Designing a minibinder against a Rhodospirillales toxin

The target is a toxin from Rhodospirillales, or possibly one domain of it.

Target sequence: MIYKTTRRADQDIIEIYLHGASTFGVDQAERYVEGMVAAFELLARNPQLARNRTEFDPPVRLHPYQSHMIAYVTRDDGILIIRVLHGRQAWERCLS

Starting binder sequence: MNLSPAERKRLEAKRDFYYRPSALLVETFIEKYGPNGGNNPEFARRVYRFADKLVAKGEALLQ

The two are predicted to dock like this:
Amino acid sequence: MIYKTTRRADQDIIEIYLHGASTFGVDQAERYVEGMVAAFELLARNPQLARNRTEFDPPVRLHPYQSHMIAYVTRDDGILIIRVLHGRQAWERCLS
Amino acid sequence: MNLSPAERKRLEAKRDFYYRPSALLVETFIEKYGPNGGNNPEFARRVYRFADKLVAKGEALLQ
Repeated sequence: MIYKTTRRADQDIIEIYLHGASTFGVDQAERYVEGMVAAFELLARNPQLARNRTEFDPPVRLHPYQSHMIAYVTRDDGILIIRVLHGRQAWERCLS
Repeated sequence: MNLSPAERKRLEAKRDFYYRPSALLVETFIEKYGPNGGNNPEFARRVYRFADKLVAKGEALLQ
């Protein structure tokens, strides 16, 4: 099982890194992103770990990672990471 | 190491994932801060080093 990311998810990840690097330092930002990639790998091994949230259109699965939410969908060969957004409030704004 | 064609294809896809975020990191950093990190060359060097680490992680998958 593999994971892939959308272009928008890639942008989300990079913005998270750069904000963390400028605010808390590059070492902490690197560890944060490395842990996020480990979470992607866990979700690829367990695609249905998070429930499918039909209140969103289209439906997505949401898995928390630290101060962010990982939004993903299942695929035949794993998962597709759609977005990585800060908290639930930021998530609601970006989906609407 | 002798990889099956299917295993190589999976590892190549994972490597390509590391390359795309690496390139995007450098592009985004330069857009926001300029190539010298807004006159913070140590910050710039550390960001570029992280981009290199991502490329190295991708390359290591096929070693």

Every structure and binding outcome here is a prediction drawn from a modeled interface, not a measurement.

The starting design is our reference, the design to beat. What happens if we mutate its Phe43 to Tyr and Phe50 to Val? Both sit in the binder's second helix, Phe43 against the target's Ala21, Ser22 and Val26, and Phe50 against the target's Tyr17, Glu30 and Val33.

Prediction: The pair diminishes binding, and the binder can no longer be placed reliably on the target. The added hydroxyl may fit poorly, or valine may be too short to replace a ring, but the effects cannot be separated. The reference stays.

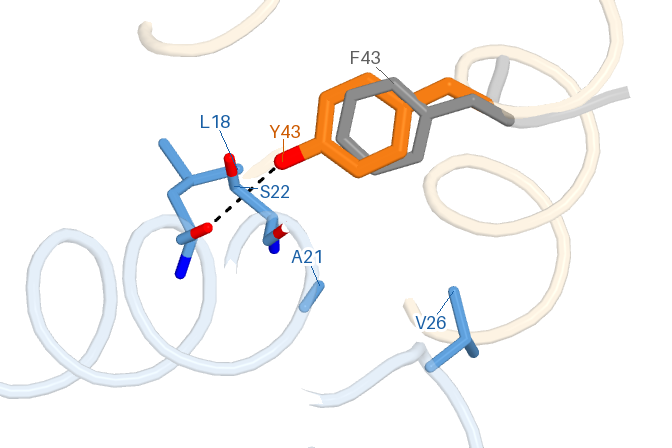
Phe43 to Tyr beside the target's Leu18, Ala21, Ser22 and Val26, with the old side chain gray, the new one orange and target residues blue. Here and below, any dashes link polar atoms that lie close in one sampled model; the text goes by what most predictions agree on, which may be fewer bonds.

Lys53, in the binder's second helix, forms a salt bridge with the target's Glu30. What does Lys53 to Phe do?

Prediction: Binding is about the same, and the mutation is not kept. The ring finds no lasting contact, and the binder's Lys57 loses its salt bridge to the target's Glu34. However, the binder's Arg46 now pairs with the target's Glu30, which may offset the losses.

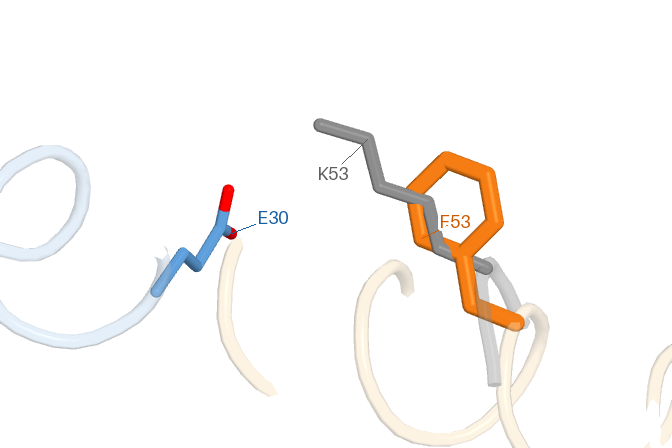
Lys53 to Phe, with the target's Glu30.

In the binder's first helix, Phe29 rests on the target's Leu18. How does Phe29 to Tyr fare?

Prediction: Binding is weaker, with no dependable model of the complex, so Phe29 stays. Tyrosine differs only by a hydroxyl, which suggests that a polar group is costly beside this leucine.

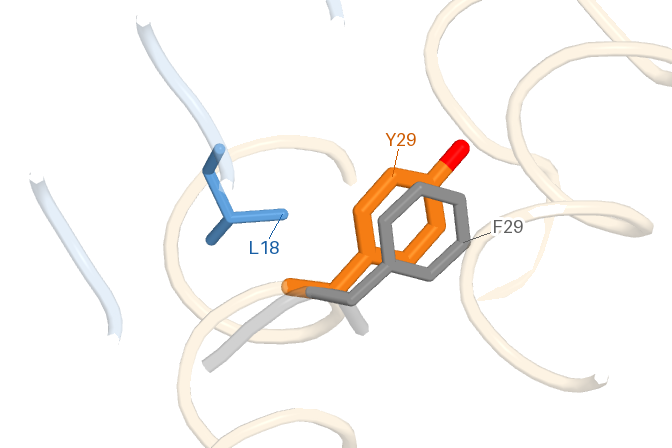
Phe29 to Tyr, with the target's Leu18.

What about Arg20 to Val together with Phe29 to Thr, both in the binder's first helix? Arg20 hydrogen bonds to the backbone and side chain of the target's Thr5 and forms a salt bridge with its Asp10, while Phe29 covers the target's Leu18.

Prediction: This variant binds more weakly and is dropped. Its position on the target is uncertain. Valine cannot supply arginine's polar bonds, and threonine offers little hydrophobic surface, so either could be responsible.

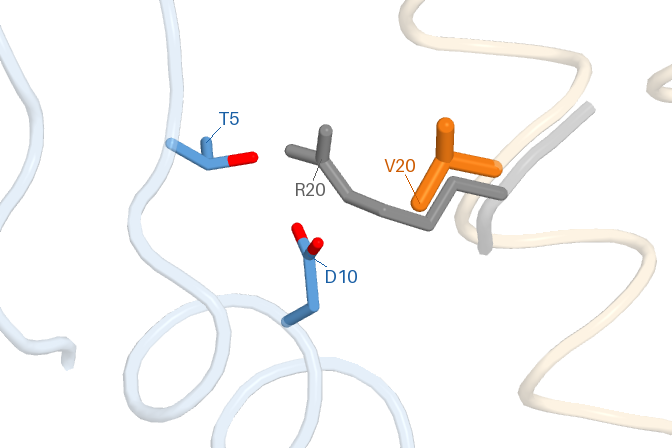
Arg20 to Val, with the target's Thr5 and Asp10.

Return to the binder's Phe43, lying against the target's Ala21, Ser22 and Val26. What do you expect from Phe43 to Pro?

Prediction: Proline diminishes binding, and no clear bound arrangement emerges. It removes both the ring and a backbone hydrogen bond donor, so it may cost packing and disturb the second helix. The reference is unchanged.

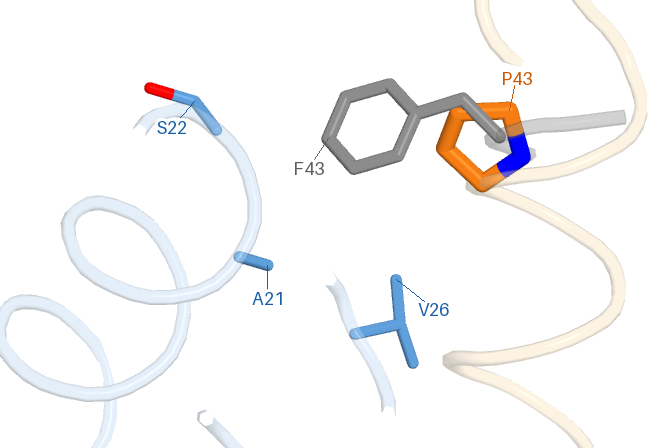
Phe43 to Pro, with the target's Ala21, Ser22 and Val26.

Now take one mutation in each binder helix, Phe17 to His and Val47 to Arg. Phe17 touches the target's Tyr3 and Thr5, and Val47 touches the target's Tyr17 and Leu18. Which way does this go?

Prediction: Binding is weaker, and neither mutation is kept. The new contacts cannot be read with confidence. Both mutations bring polar groups to sites of hydrophobic packing, and arginine adds bulk and charge, all plausible penalties.

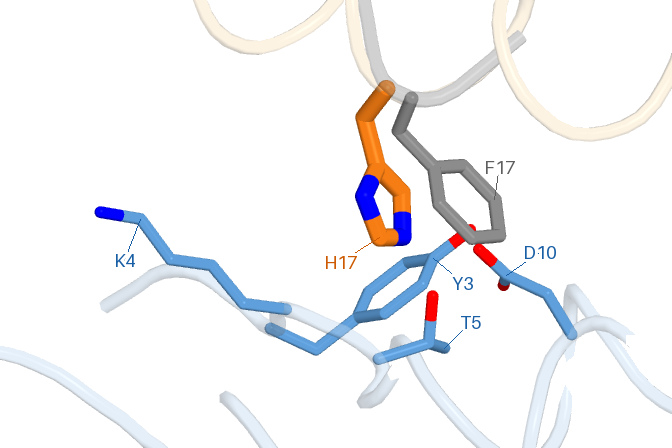
Phe17 to His, with the target's Tyr3, Lys4, Thr5 and Asp10.

Suppose we mutate the binder's Phe29 to Met and Phe43 to Ala. The first ring meets the target's Leu18, and the second meets its Ala21, Ser22 and Val26. What follows?

Prediction: Together they diminish binding and leave the docking unresolved, so both rings stay. The replacements are still nonpolar, which hints that size or shape also matters at one or both sites.

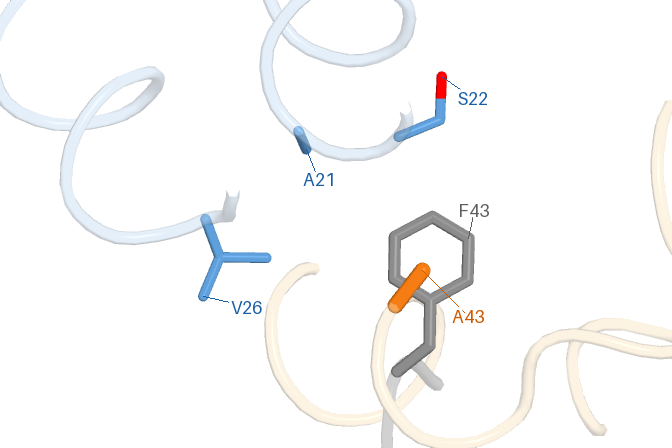
Phe43 to Ala, with the variant laid onto the earlier design's pose beside the target's Ala21, Ser22 and Val26.

Tyr33, in the binder's first helix, only grazes the target's Leu18 and Ser22. What does Tyr33 to Phe do?

Prediction: Binding is stronger. The new ring settles against the target's Ser22, perhaps because, without the hydroxyl, it can approach without stripping water from a polar group. This variant becomes the reference, and Phe33 is carried forward.

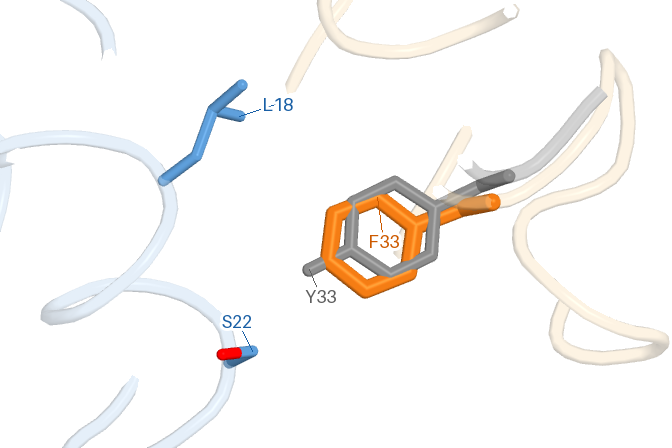
Tyr33 to Phe, with the target's Leu18 and Ser22.

In this reference, the binder's Phe50 lies against the target's Tyr17 and Glu30. How does Phe50 to Trp compare?

Prediction: Tryptophan diminishes binding and is set aside. There is no trustworthy picture of its contacts, but the double ring may be too large for the space that phenylalanine occupies.

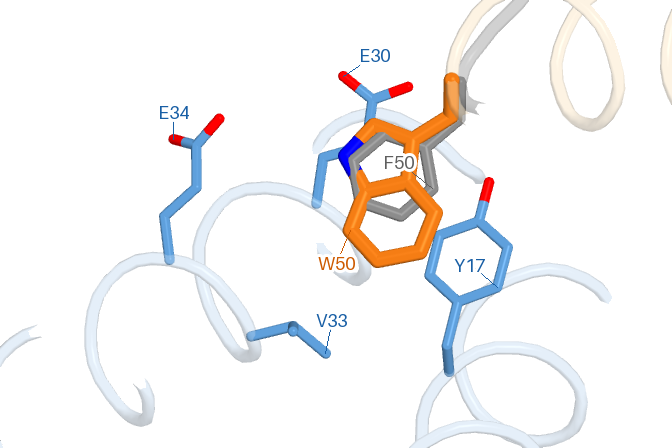
Phe50 to Trp, with the target's Tyr17, Glu30, Val33 and Glu34.

The binder's Phe29 still rests on the target's Leu18. What does Phe29 to Tyr do now that Phe33 sits one helical turn away?

Prediction: Binding is far weaker than for the reference, and the binder finds no well-defined position. Phe29 stays. The same hydroxyl is unfavorable in both backgrounds, supporting the inference that this contact prefers a wholly nonpolar ring.

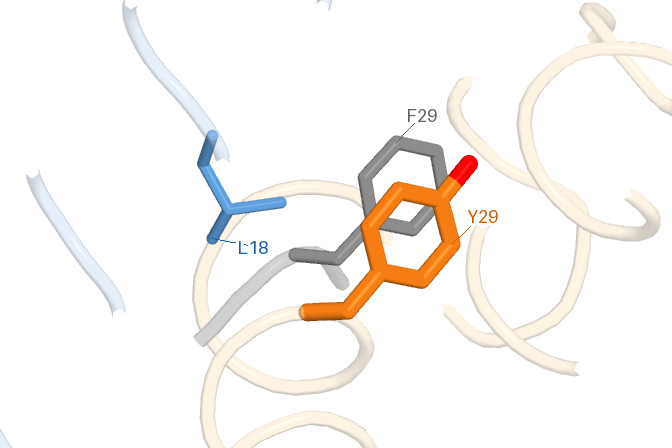
Phe29 to Tyr, shown with the target's Leu18.

Consider again the salt bridge between the binder's Lys53 and the target's Glu30. What happens with Lys53 to Leu?

Prediction: Leucine diminishes binding, so lysine remains. Losing the charge pair is a plausible cause. Phenylalanine may have been tolerated here because the binder's Arg46 took over the pairing, but this complex is too uncertain to show whether that happens with leucine.

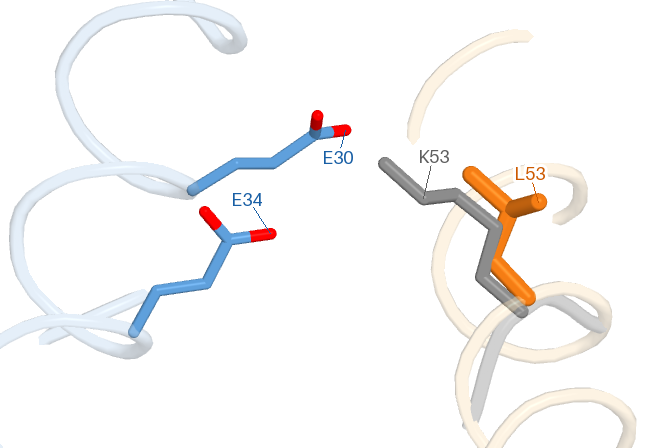
Lys53 to Leu, with the target's Glu30 and Glu34.

Lys32, in the binder's first helix, just brushes the target's Leu18. What would you expect of Lys32 to Phe?

Prediction: Binding is weaker, and the mutation is dropped. The ring does gain a contact, against the target's Glu15. An acidic neighbor probably suits a positive lysine better than a hydrophobic ring, so a new contact need not be a useful one.

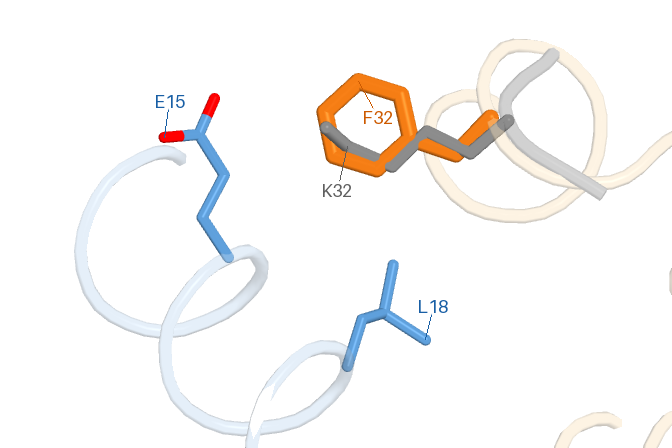
Lys32 to Phe, with the target's Glu15 and Leu18.

The binder's Val47 sits against the target's Tyr17 and Leu18. How does Val47 to Ala turn out?

Prediction: This mutation greatly diminishes binding, and no convincing complex forms in the model. Removing two methyl groups probably leaves a gap in the hydrophobic center of the interface. Valine stays.

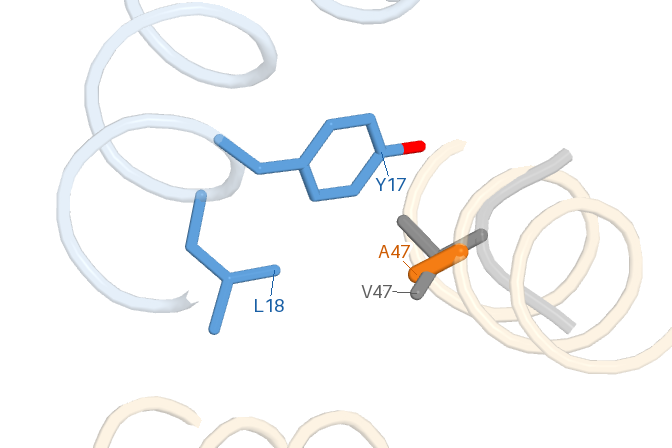
Val47 to Ala, with the target's Tyr17 and Leu18.

What if we combine Lys14 to His with Phe43 to Tyr? Lys14, in the binder's first helix, lies along the target's Glu41 and forms a salt bridge with it, while Phe43 covers the target's Ala21, Ser22 and Val26.

Prediction: The combination gives weaker binding and an uncertain placement, and it is not kept. Both variants containing Tyr43 fall behind, which casts suspicion on its hydroxyl, but neither tests that mutation alone.

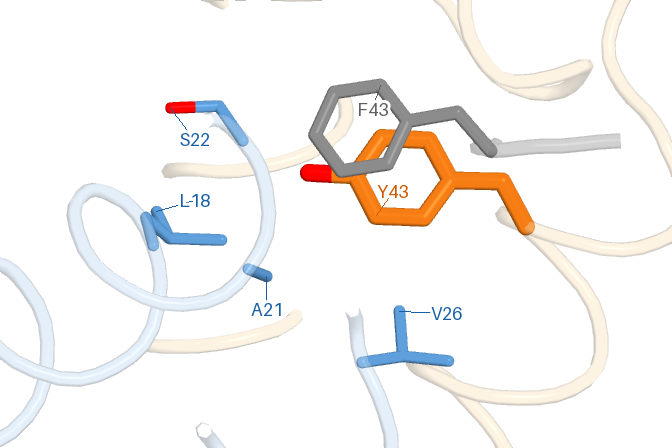
Phe43 to Tyr, with the target's Leu18, Ala21, Ser22 and Val26.

In the binder's first helix, Leu25 touches the target's Ile14, Tyr17 and Leu18, and Phe29 shares that last contact. What comes of Leu25 to Trp with Phe29 to Val?

Prediction: Binding is much weaker, and the reference holds. The model cannot settle where this variant sits. Tryptophan may crowd one spot while valine leaves another underfilled, though we cannot divide the loss between them.

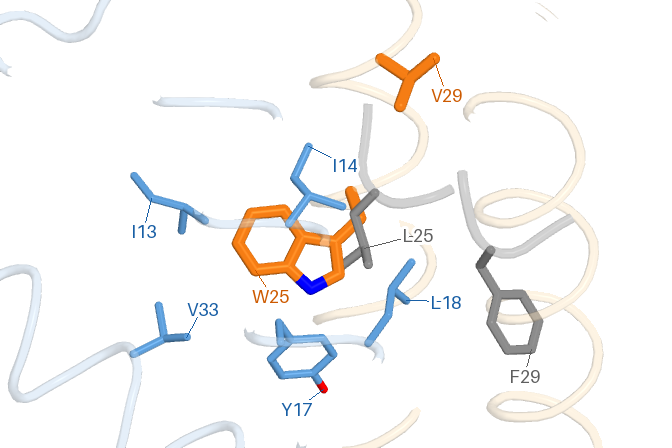
Leu25 to Trp and Phe29 to Val, with the target's Ile13, Ile14, Tyr17, Leu18 and Val33.

Ile30, in the binder's first helix, has no consistent contact with the target. What does Ile30 to Glu do?

Prediction: It diminishes binding and is discarded. Glutamate makes no lasting contact either, yet the binder's Phe17 loses touch with the target's Phe40, and the binder's Leu24 with the target's Gln11. Local contacts do not explain this, although a subtle shift in the binder's helices might.

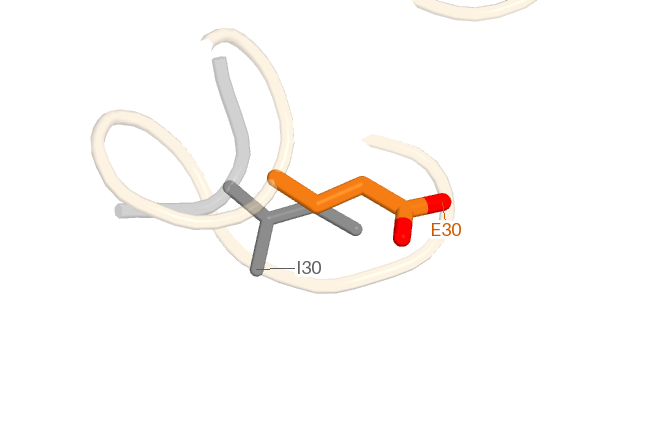
Ile30 to Glu, with no target residue close enough to be drawn.

How about Ala13 to Leu with Leu25 to Ala, both in the binder's first helix? Ala13 touches the target's Ile2, and Leu25 lies on the target's Ile14, Tyr17 and Leu18.

Prediction: Far weaker binding results, with no reliable docking, and neither mutation is retained. Alanine may leave a hollow at position 25, though crowding at position 13 could also contribute.

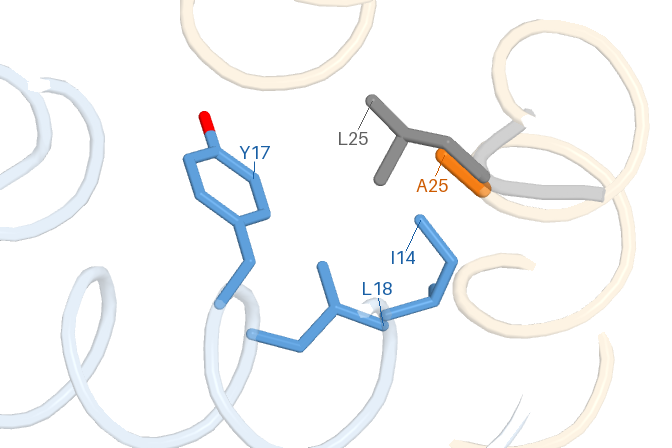
Leu25 to Ala, with the target's Ile14, Tyr17 and Leu18.

What do you expect from Lys14 to Met with Pro21 to Leu, again in the binder's first helix? Lys14 packs against the target's Glu41 and pairs with its charge, while Pro21 only skims the target's Asp10 and Ile14.

Prediction: The pair greatly boosts binding, and this variant becomes the reference. Leu21 nestles against the target's Asp10, Ile13 and Ile14, whereas Met14 only grazes the target's Tyr3 and Glu41. The binder's Phe50 regains the target's Val33. In exchange, the binder's Lys9 and Ala13 leave the target's Ile2, and the binder's Arg20 loses its hydrogen bond to the target's Thr5 backbone. Leucine probably fills space that proline left open and may make the helix more regular, but neither mutation is tested alone, so the credit belongs to the pair.

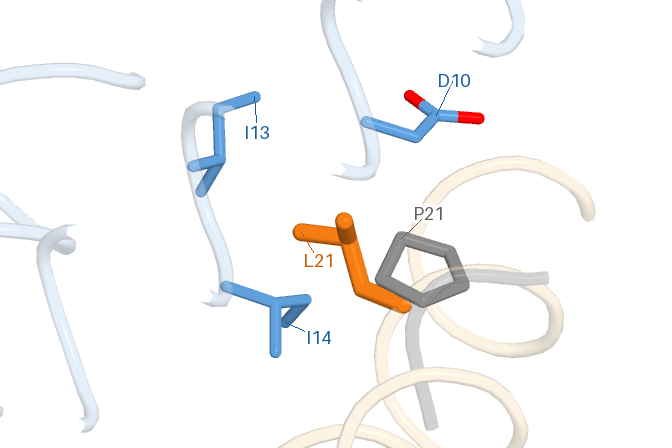
Pro21 to Leu, with the target's Asp10, Ile13 and Ile14.

This variant is the best design overall. It carries Lys14 to Met, Pro21 to Leu and Tyr33 to Phe, its interface is modeled with confidence, and its predicted binding is far stronger than that of the starting design.

Final binder sequence: MNLSPAERKRLEAMRDFYYRLSALLVETFIEKFGPNGGNNPEFARRVYRFADKLVAKGEALLQ

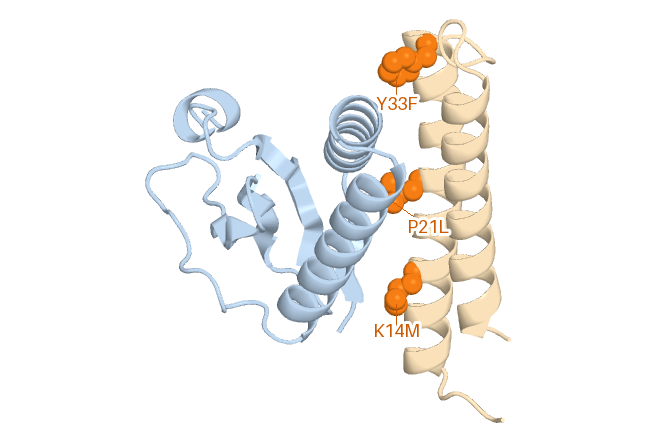
The whole final complex, with the target pale blue, the binder pale orange and the side chains that differ from the start as orange spheres.

So what does this target want from a binder? The predictions favor closely fitted hydrophobic side chains along the target helix bearing Ile13, Ile14, Tyr17 and Leu18. The binder covers it with leucines at 21, 24 and 25, Thr28, Val47 and phenylalanines at 29, 33 and 50. On one side, the binder's Phe43 covers the target's Ala21, Ser22 and Val26. On the other, the binder's Phe17 meets the target's Tyr3, Thr5, Ile13, Val37 and Phe40.

Around this center, the predictions favor positive partners for certain acids: the binder's Arg20 for the target's Asp10, and the binder's Lys53, or perhaps Arg46, for the target's Glu30. The salt bridge to the target's Glu41 appears dispensable, at least when Met14 and Leu21 enter the binder together.

In the binder, the predictions argue against hydroxyls on the rings at 29 and 33, proline at 43, alanine at 47 and a bulkier ring at 50. Paired mutations also caution against resizing Leu25. Even where the binder has little or no contact with the target, the predictions prefer lysine to phenylalanine at 32 and isoleucine to glutamate at 30.